# Substitutions in an antibody Fv against a Streptomyces carrier domain

A lone arginine stood out at the binding site on the target, a carrier domain-containing protein from Streptomyces. It was the only fully charged side chain in a mostly helical, largely hydrophobic patch.

Target sequence: MNNSLDAVLETYGKVVGTSEVGAESDFFEIGGHSLLVMEVISVLRAEHGVTVPARQFLTDARAQAVAAACVAVEDA

Starting Fv: VH: QITLKESGPTLVKPTQTLTLTCSFSGFSADDENVLLGWIRQPPGKALEWLALILLAVPDFHTTSLKTRLTISKDTSKNQVVLTMTNMDPVDTATYYCARIYLDDSGGANGVDIWGQGTTVTVSS VL: ELVLTQPPSVSAAPGQKVTISCSGSSSNIGRVFISWYQQLPGTAPKLLIYDDNKRPSGIPDRFSGSKSGTSATLGITGLQTGDEADYYCGTFVLSERRAVFGGGTELTVL

Predicted complex (target, then binder):
């Protein structure tokens, strides 16, 4: 299982407040906006240990595309 | 020092194509978080967005005047180029090169760096 | 489509405080980050405020920003004659991949 995709799907659902999220769900089409992008990145980092660049939401905000851009966070 | 410098013609006749170049320095052409582009201001009027690219990301750009504008880059020269077809006297304005930096927290910061601007007059 | 609306002008005496409003055409202003720009006569704009209320290095704290509900506000205290300028609010709308600016506000310091 792709743990980044599961993390993104869970985060999208939590942040937007919907259970109808799939790999093809575009963050902005399901009700996301700029302030919620910041929350998604924060939750992914804090709860799932991954980070994704904000520019990913400009180029492709689908959950599977965001998941593919996730990188594990390393604490010093 | 981060700088943006506009260059190009100051007088253009109606129907001609305008080409403006923005030369940048003080930041990497490989920085994937940089939006770079063009904003104009007609005399005595408000700021108007024209075009932006993600400097280091191929094939991402957006424009306000869809078919009249092309924005391109030459990263080997640290330049971004605006081409605007079919110029009209209403296009008379000061043209600014502009930078927006996308922060890692999920927002685009404001236009943090402005060029000095170049004034283009469209007149027969 | 988001449209940002500003009063065309405001004025106050030196040493006074003024506020400049920036209203969204819809509730979408609460969904974007607002920036503010100062444009002194004959010059390029300069960033004063980003992310609704943050100042870049070099901007004095007498400039402040806030956002609430459907509007954003630039506050300027201790007005100086050198503050006479046009002030613009703006945003980059991620979902629409475009920048939006308000119509500008001319500040006169009497």

All structures and binding changes came from computation, with no laboratory measurement. Residues were numbered sequentially along each chain, and those of the antibody carry a VH or VL label. Each step was made on, and compared with, the parent sequence, meaning the best design up to that point.

Step 1. VL Ser95Val came out behind in the prediction. The serine, in CDR-L3, had rested against target Phe28, and with valine no reliable pose emerged. The loop may have had trouble accommodating a branched side chain there.

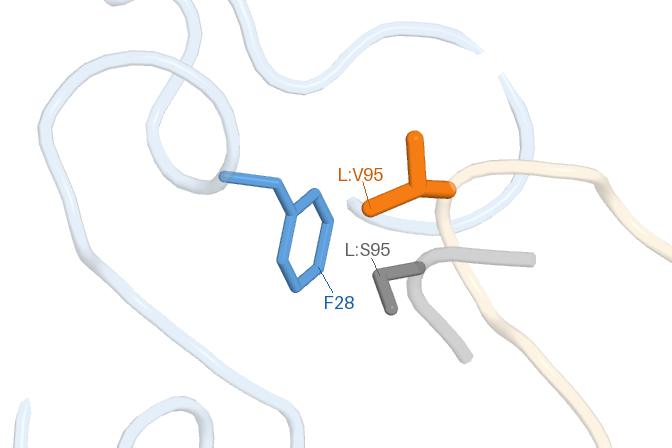
VL Ser95Val beside target Phe28, with the old side chain in gray, the new one in orange and the target in blue. The close-ups each come from a single predicted structure, whose polar contacts are dashed; the text counts only contacts that most of the models share.

Step 2. VH Asp104Trp with VH Gly106Phe was predicted to be neutral, and the parent sequence was retained. In CDR-H3, the aspartate had only grazed target Ile41, whereas tryptophan lay against target Met38 and Ala54. Phenylalanine found no steady partner where glycine had brushed the surface, and VL Leu94 lost its contact with target Ser34. Gains and losses may have cancelled.

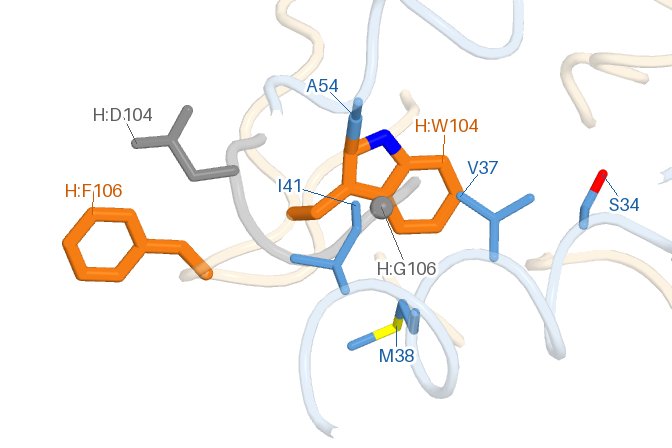
VH Asp104Trp and Gly106Phe with target Ser34, Val37, Met38, Ile41 and Ala54.

Step 3. Predicted affinity was lower with VH Glu32Tyr. The CDR-H1 glutamate had packed against target Arg55 and formed a salt bridge with it, while the variant could not be placed with confidence. Loss of the negative charge facing the arginine was a likely cause.

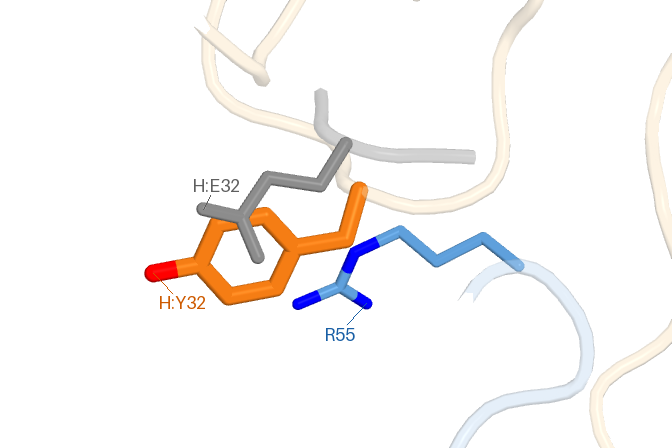
VH Glu32Tyr next to target Arg55.

Step 4. The pair VH Asn33Gly and VH Phe60Gly was predicted to be deleterious. The asparagine in CDR-H1 had hydrogen-bonded to target Arg55, and the phenylalanine in CDR-H2 had leaned on target Leu58. Glycine offered no side chain for either role, and the binding mode became uncertain. The two effects could not be separated.

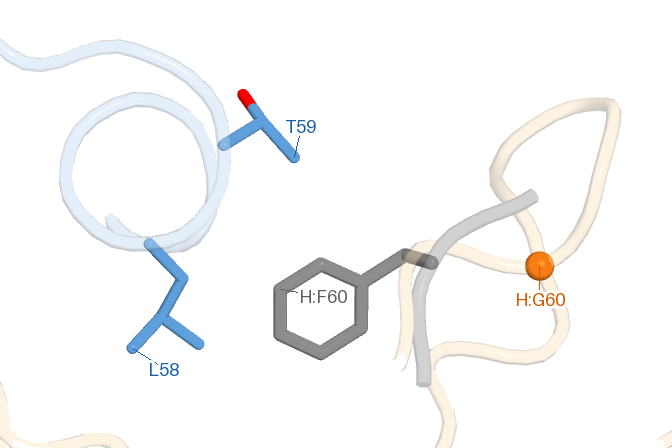
VH Phe60Gly with target Leu58 and Thr59.

Step 5. With VH Phe60Asn alone, the Fv was predicted to bind more weakly. No dependable pose remained to show what the asparagine did, but a small polar amide was probably a poor replacement for an aromatic ring against target Leu58.

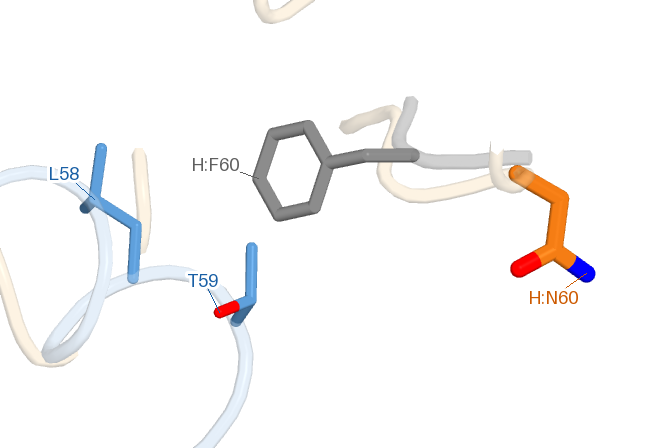
VH Phe60Asn with target Leu58 and Thr59.

Step 6. VH Gly106Val came out ahead in the prediction and entered the parent sequence. Glycine had made glancing contacts with target Ser34, Val37, Met38, Ile41 and Ala54, and valine merely grazed Met38, so these contacts did not explain the gain. Valine restricts the backbone more than glycine and may have steadied CDR-H3.

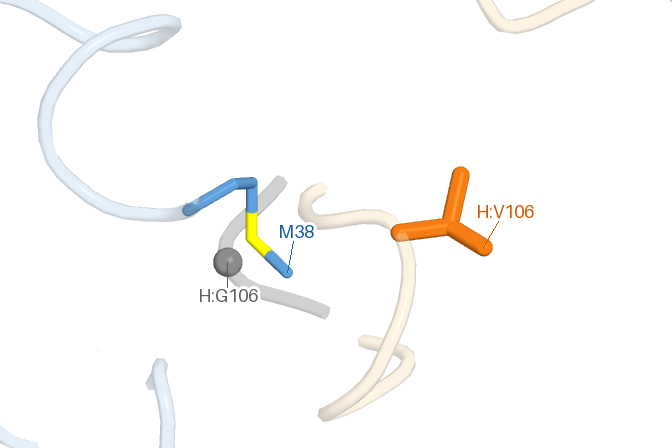
VH Gly106Val near target Met38, with the old binder superimposed on the new pose.

Step 7. VL Phe92Met was predicted to be damaging. Methionine kept this CDR-L3 position against target Leu58, but VH Leu54 lost its contact with that leucine, and VL Phe33 lost target Ser34. The rigid ring may have supported its surroundings in a way that a flexible chain could not.

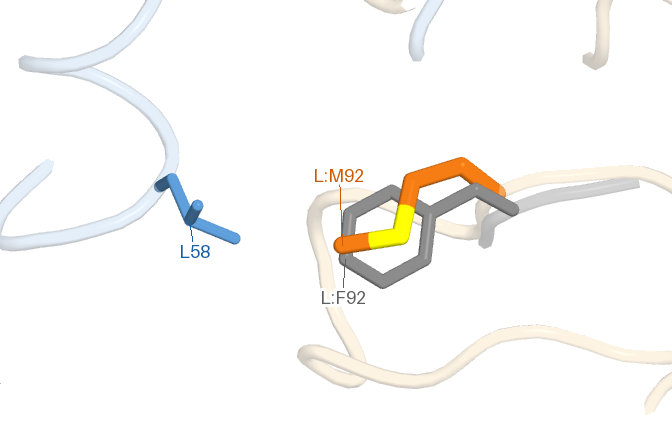
VL Phe92Met beside target Leu58.

Step 8. Predicted affinity was far lower after VL Leu94Arg. The leucine, in CDR-L3, had sat against target Phe28 and Leu58, and the arginine variant gave no trustworthy pose. Burying a positive charge in this hydrophobic spot would probably have been costly.

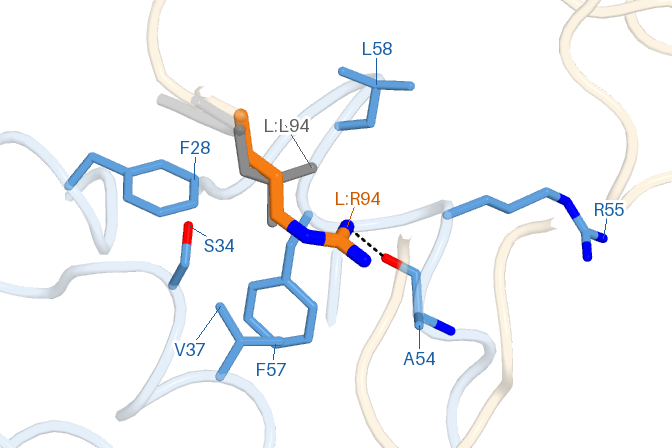
VL Leu94Arg among target Phe28, Ser34, Val37, Ala54, Arg55, Phe57 and Leu58.

Step 9. VH Pro58Asp with VL Leu94Phe was predicted to be beneficial, and both substitutions were carried forward. Phenylalanine kept the leucine's contacts with target Phe28 and Leu58, reached Ser34, Val37 and Ala54 as well, and made a backbone hydrogen bond to Ser34. VL Arg31 gained a main-chain hydrogen bond with target Leu35, while VL Arg97 gained packing on target Phe28 and a hydrogen bond to the backbone of target Phe57. In exchange, VH Leu54 parted from target Leu58, VH Phe60 from target Thr59, and VL Phe33 from target Ser34. VH position 58, in CDR-H2, had no lasting target contact before or after. Fuller packing by the ring was therefore the likelier explanation, although neither substitution was tested alone.

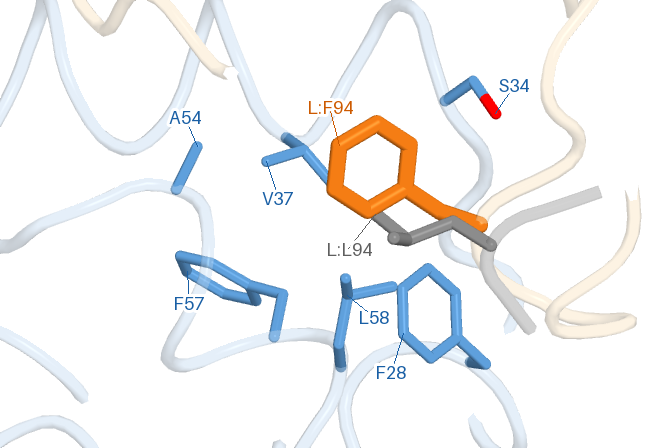
VL Leu94Phe among target Phe28, Ser34, Val37, Ala54, Phe57 and Leu58.

Step 10. The variant with VH Asp104Tyr and VL Arg31Phe was predicted to bind more weakly. In the parent sequence, the aspartate by then lay against target Pro53 and hydrogen-bonded to the backbone of target Ala54, whereas tyrosine only skimmed Ile41 and Ala54. In CDR-L1, phenylalanine preserved the arginine's packing on target His33 and its main-chain bonds with Ser34 and Leu35. VL Phe94 picked up target Phe57, and VL Arg97 lost target Phe28. The aspartate's lost interactions were a plausible cause, though the pairing left this unproven.

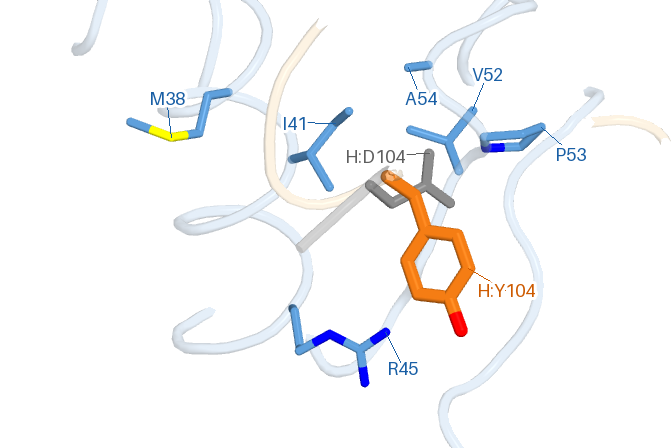
VH Asp104Tyr with target Met38, Ile41, Arg45, Val52, Pro53 and Ala54.

Step 11. Together, VH Leu54His and VL Arg31Tyr came out far behind in the prediction. The CDR-H2 leucine had rested on target Arg55, and the VL arginine had engaged target His33, Ser34 and Leu35. The new complex was too uncertain to interpret. A polar histidine may have suited the aliphatic stem of target Arg55 poorly, but the tyrosine could also have contributed.

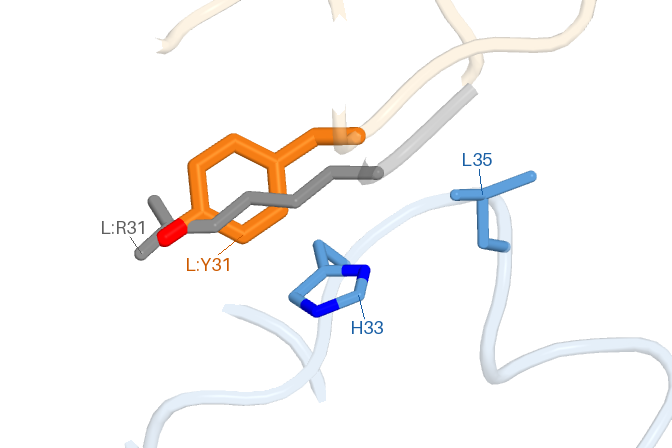
VL Arg31Tyr beside target His33 and Leu35.

Step 12. VH Gly107Pro with VL Phe94Leu was predicted to be deleterious. Proline met target Val37, whereas the CDR-H3 glycine had only brushed Met38. Leucine retained target Phe28, Ser34 and Leu58 but gave up Val37, Ala54 and the hydrogen bond to Ser34. VL Phe33 regained target Ser34, while the contacts that VL Arg31 and VL Arg97 had acquired in step 9 disappeared. This reversal supported a role for the ring at VL position 94, although a cost from proline was not excluded.

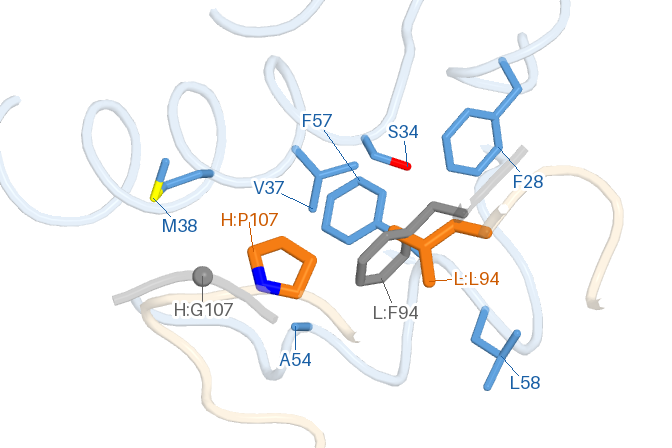
VL Phe94Leu and VH Gly107Pro with target Phe28, Ser34, Val37, Met38, Ala54, Phe57 and Leu58.

Step 13. VL Arg31His and VL Phe33Trp were predicted to be tolerated, with no clear gain, and were not kept. Histidine reproduced the arginine's contact with target His33 and its main-chain hydrogen bonds, which need no particular side chain. Tryptophan, also in CDR-L1, covered target Leu35 and Met38 as phenylalanine had and added Ser34. The largely preserved contacts were consistent with the unchanged outcome.

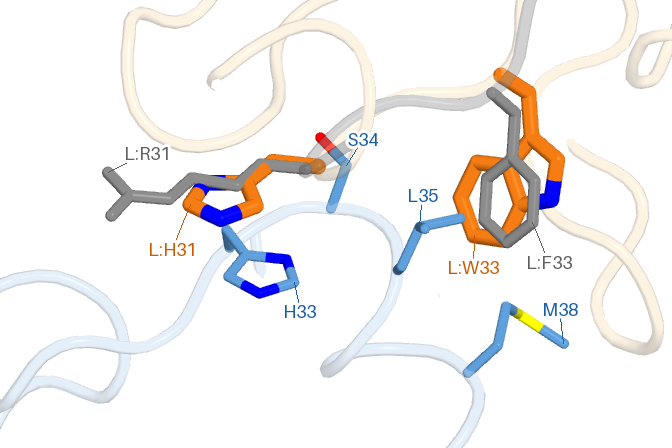
VL Arg31His and Phe33Trp with target His33, Ser34, Leu35 and Met38.

Step 14. With VL Arg31Ser and VL Ser95Tyr, predicted affinity was much lower. The new serine kept the contact with target His33 and the main-chain bonds, and tyrosine still touched target Phe28. However, VL Arg97 lost both target Phe28 and its bond to the Phe57 backbone, and VL Phe94 exchanged target Val37 for Phe57. Taken with step 1, this suggested that larger residues at VL position 95 disturbed CDR-L3, though the change at VL position 31 may have shared the blame.

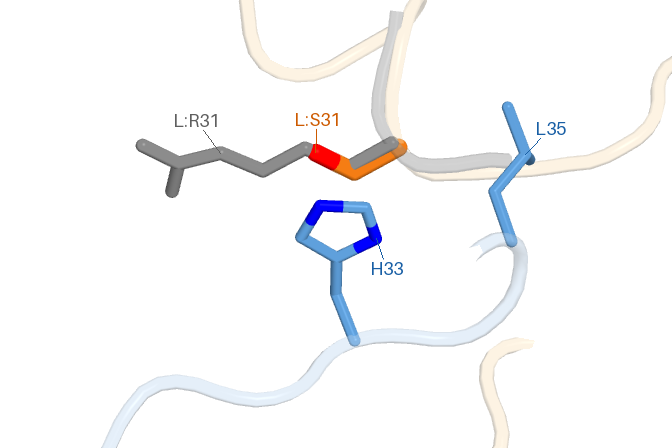
VL Arg31Ser beside target His33 and Leu35.

Step 15. VH Glu32Gln plus VL Phe92Ile was predicted to be severely damaging. Glutamine still lay against target Arg55, but a hydrogen bond replaced the salt bridge. Isoleucine made only faint contact with target Ser34 and Leu58, where the ring had packed on the leucine. VL Phe94 again traded target Val37 for Phe57, and VL Arg97 lost target Phe28. In light of steps 3 and 7, both substitutions may have contributed.

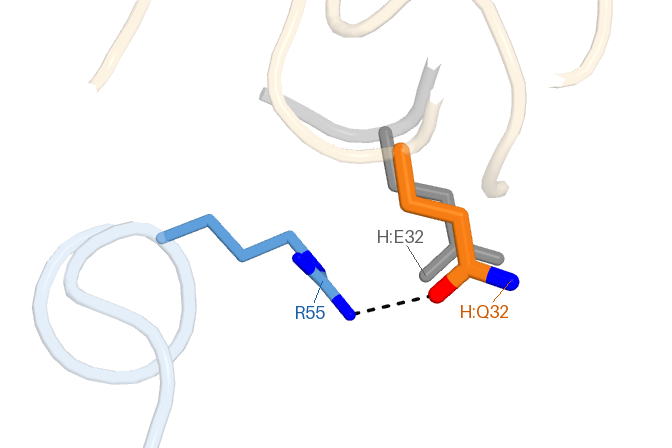
VH Glu32Gln next to target Arg55.

Step 16. VH Asp103Gly came out behind in the prediction. The aspartate had only just reached target Met38, and glycine made no stable contact, but neighbouring VH Asp104 lost its hydrogen bond to the backbone of target Ala54. Added flexibility may have loosened CDR-H3.

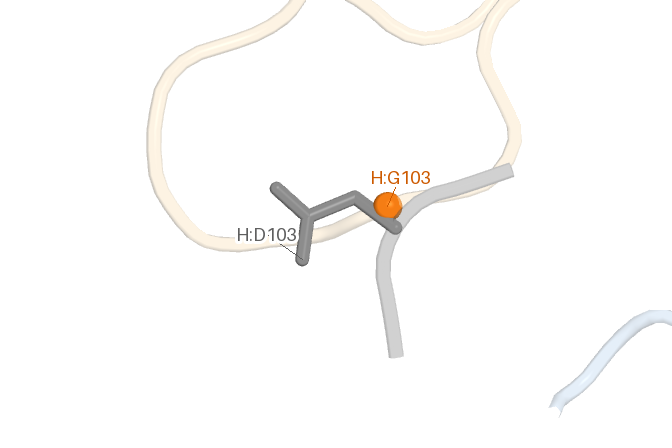
VH Asp103Gly, with no target residue near enough to be drawn.

Step 17. An Fv carrying VH Phe60Leu and VH Asp104Glu was predicted to bind far more weakly. Leucine kept the contact with target Leu58 and added Thr59. Glutamate stayed against target Pro53 but lacked the bond to the Ala54 backbone, perhaps because its extra methylene misplaced the carboxylate. VL Arg31 gained a backbone hydrogen bond to target His33, while VL Arg97 lost its hold on target Phe28 and Phe57. Both substitutions were chemically conservative, and neither could be singled out.

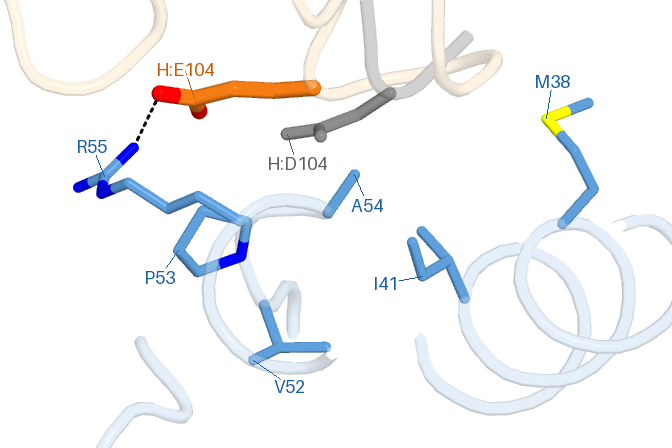
VH Asp104Glu with target Met38, Ile41, Val52, Pro53, Ala54 and Arg55.

The best design overall was the one from step 9, carrying VH Pro58Asp, VH Gly106Val and VL Leu94Phe. It was predicted to bind far more tightly than the starting Fv, and its interface was modelled with confidence.

Final Fv: VH: QITLKESGPTLVKPTQTLTLTCSFSGFSADDENVLLGWIRQPPGKALEWLALILLAVDDFHTTSLKTRLTISKDTSKNQVVLTMTNMDPVDTATYYCARIYLDDSVGANGVDIWGQGTTVTVSS VL: ELVLTQPPSVSAAPGQKVTISCSGSSSNIGRVFISWYQQLPGTAPKLLIYDDNKRPSGIPDRFSGSKSGTSATLGITGLQTGDEADYYCGTFVFSERRAVFGGGTELTVL

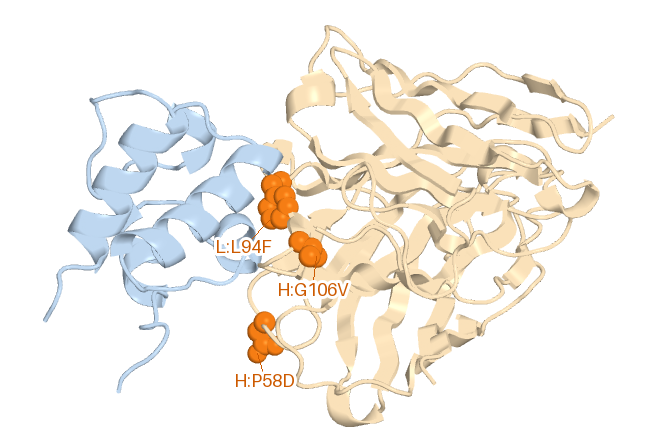
The whole final complex, with the target in pale blue, the Fv in pale orange and side chains that differ from the start as orange spheres.

On the hydrophobic face of this target, the predictions favored aromatic side chains: VL Phe94 amid target Phe28, Val37, Ala54 and Leu58, VL Phe92 and VH Phe60 against target Leu58, and phenylalanine or tryptophan at VL position 33 over target Leu35 and Met38. Around target Arg55 they favored a negative charge at VH Glu32, accompanied by a hydrogen bond from VH Asn33 and packing from VH Leu54 and VH Leu102.

The preferred design also bonded to the target's backbone through VL Arg97, the short side chain of VH Asp104, and the main chain at VL position 31, where histidine was tolerated alongside VL Trp33. Valine was favored over glycine at VH position 106, and a small serine fared best at VL position 95. The predictions argued against arginine at VL position 94, neutralizing VH Glu32, removing the rings around target Leu58, and placing glycine at VH position 103.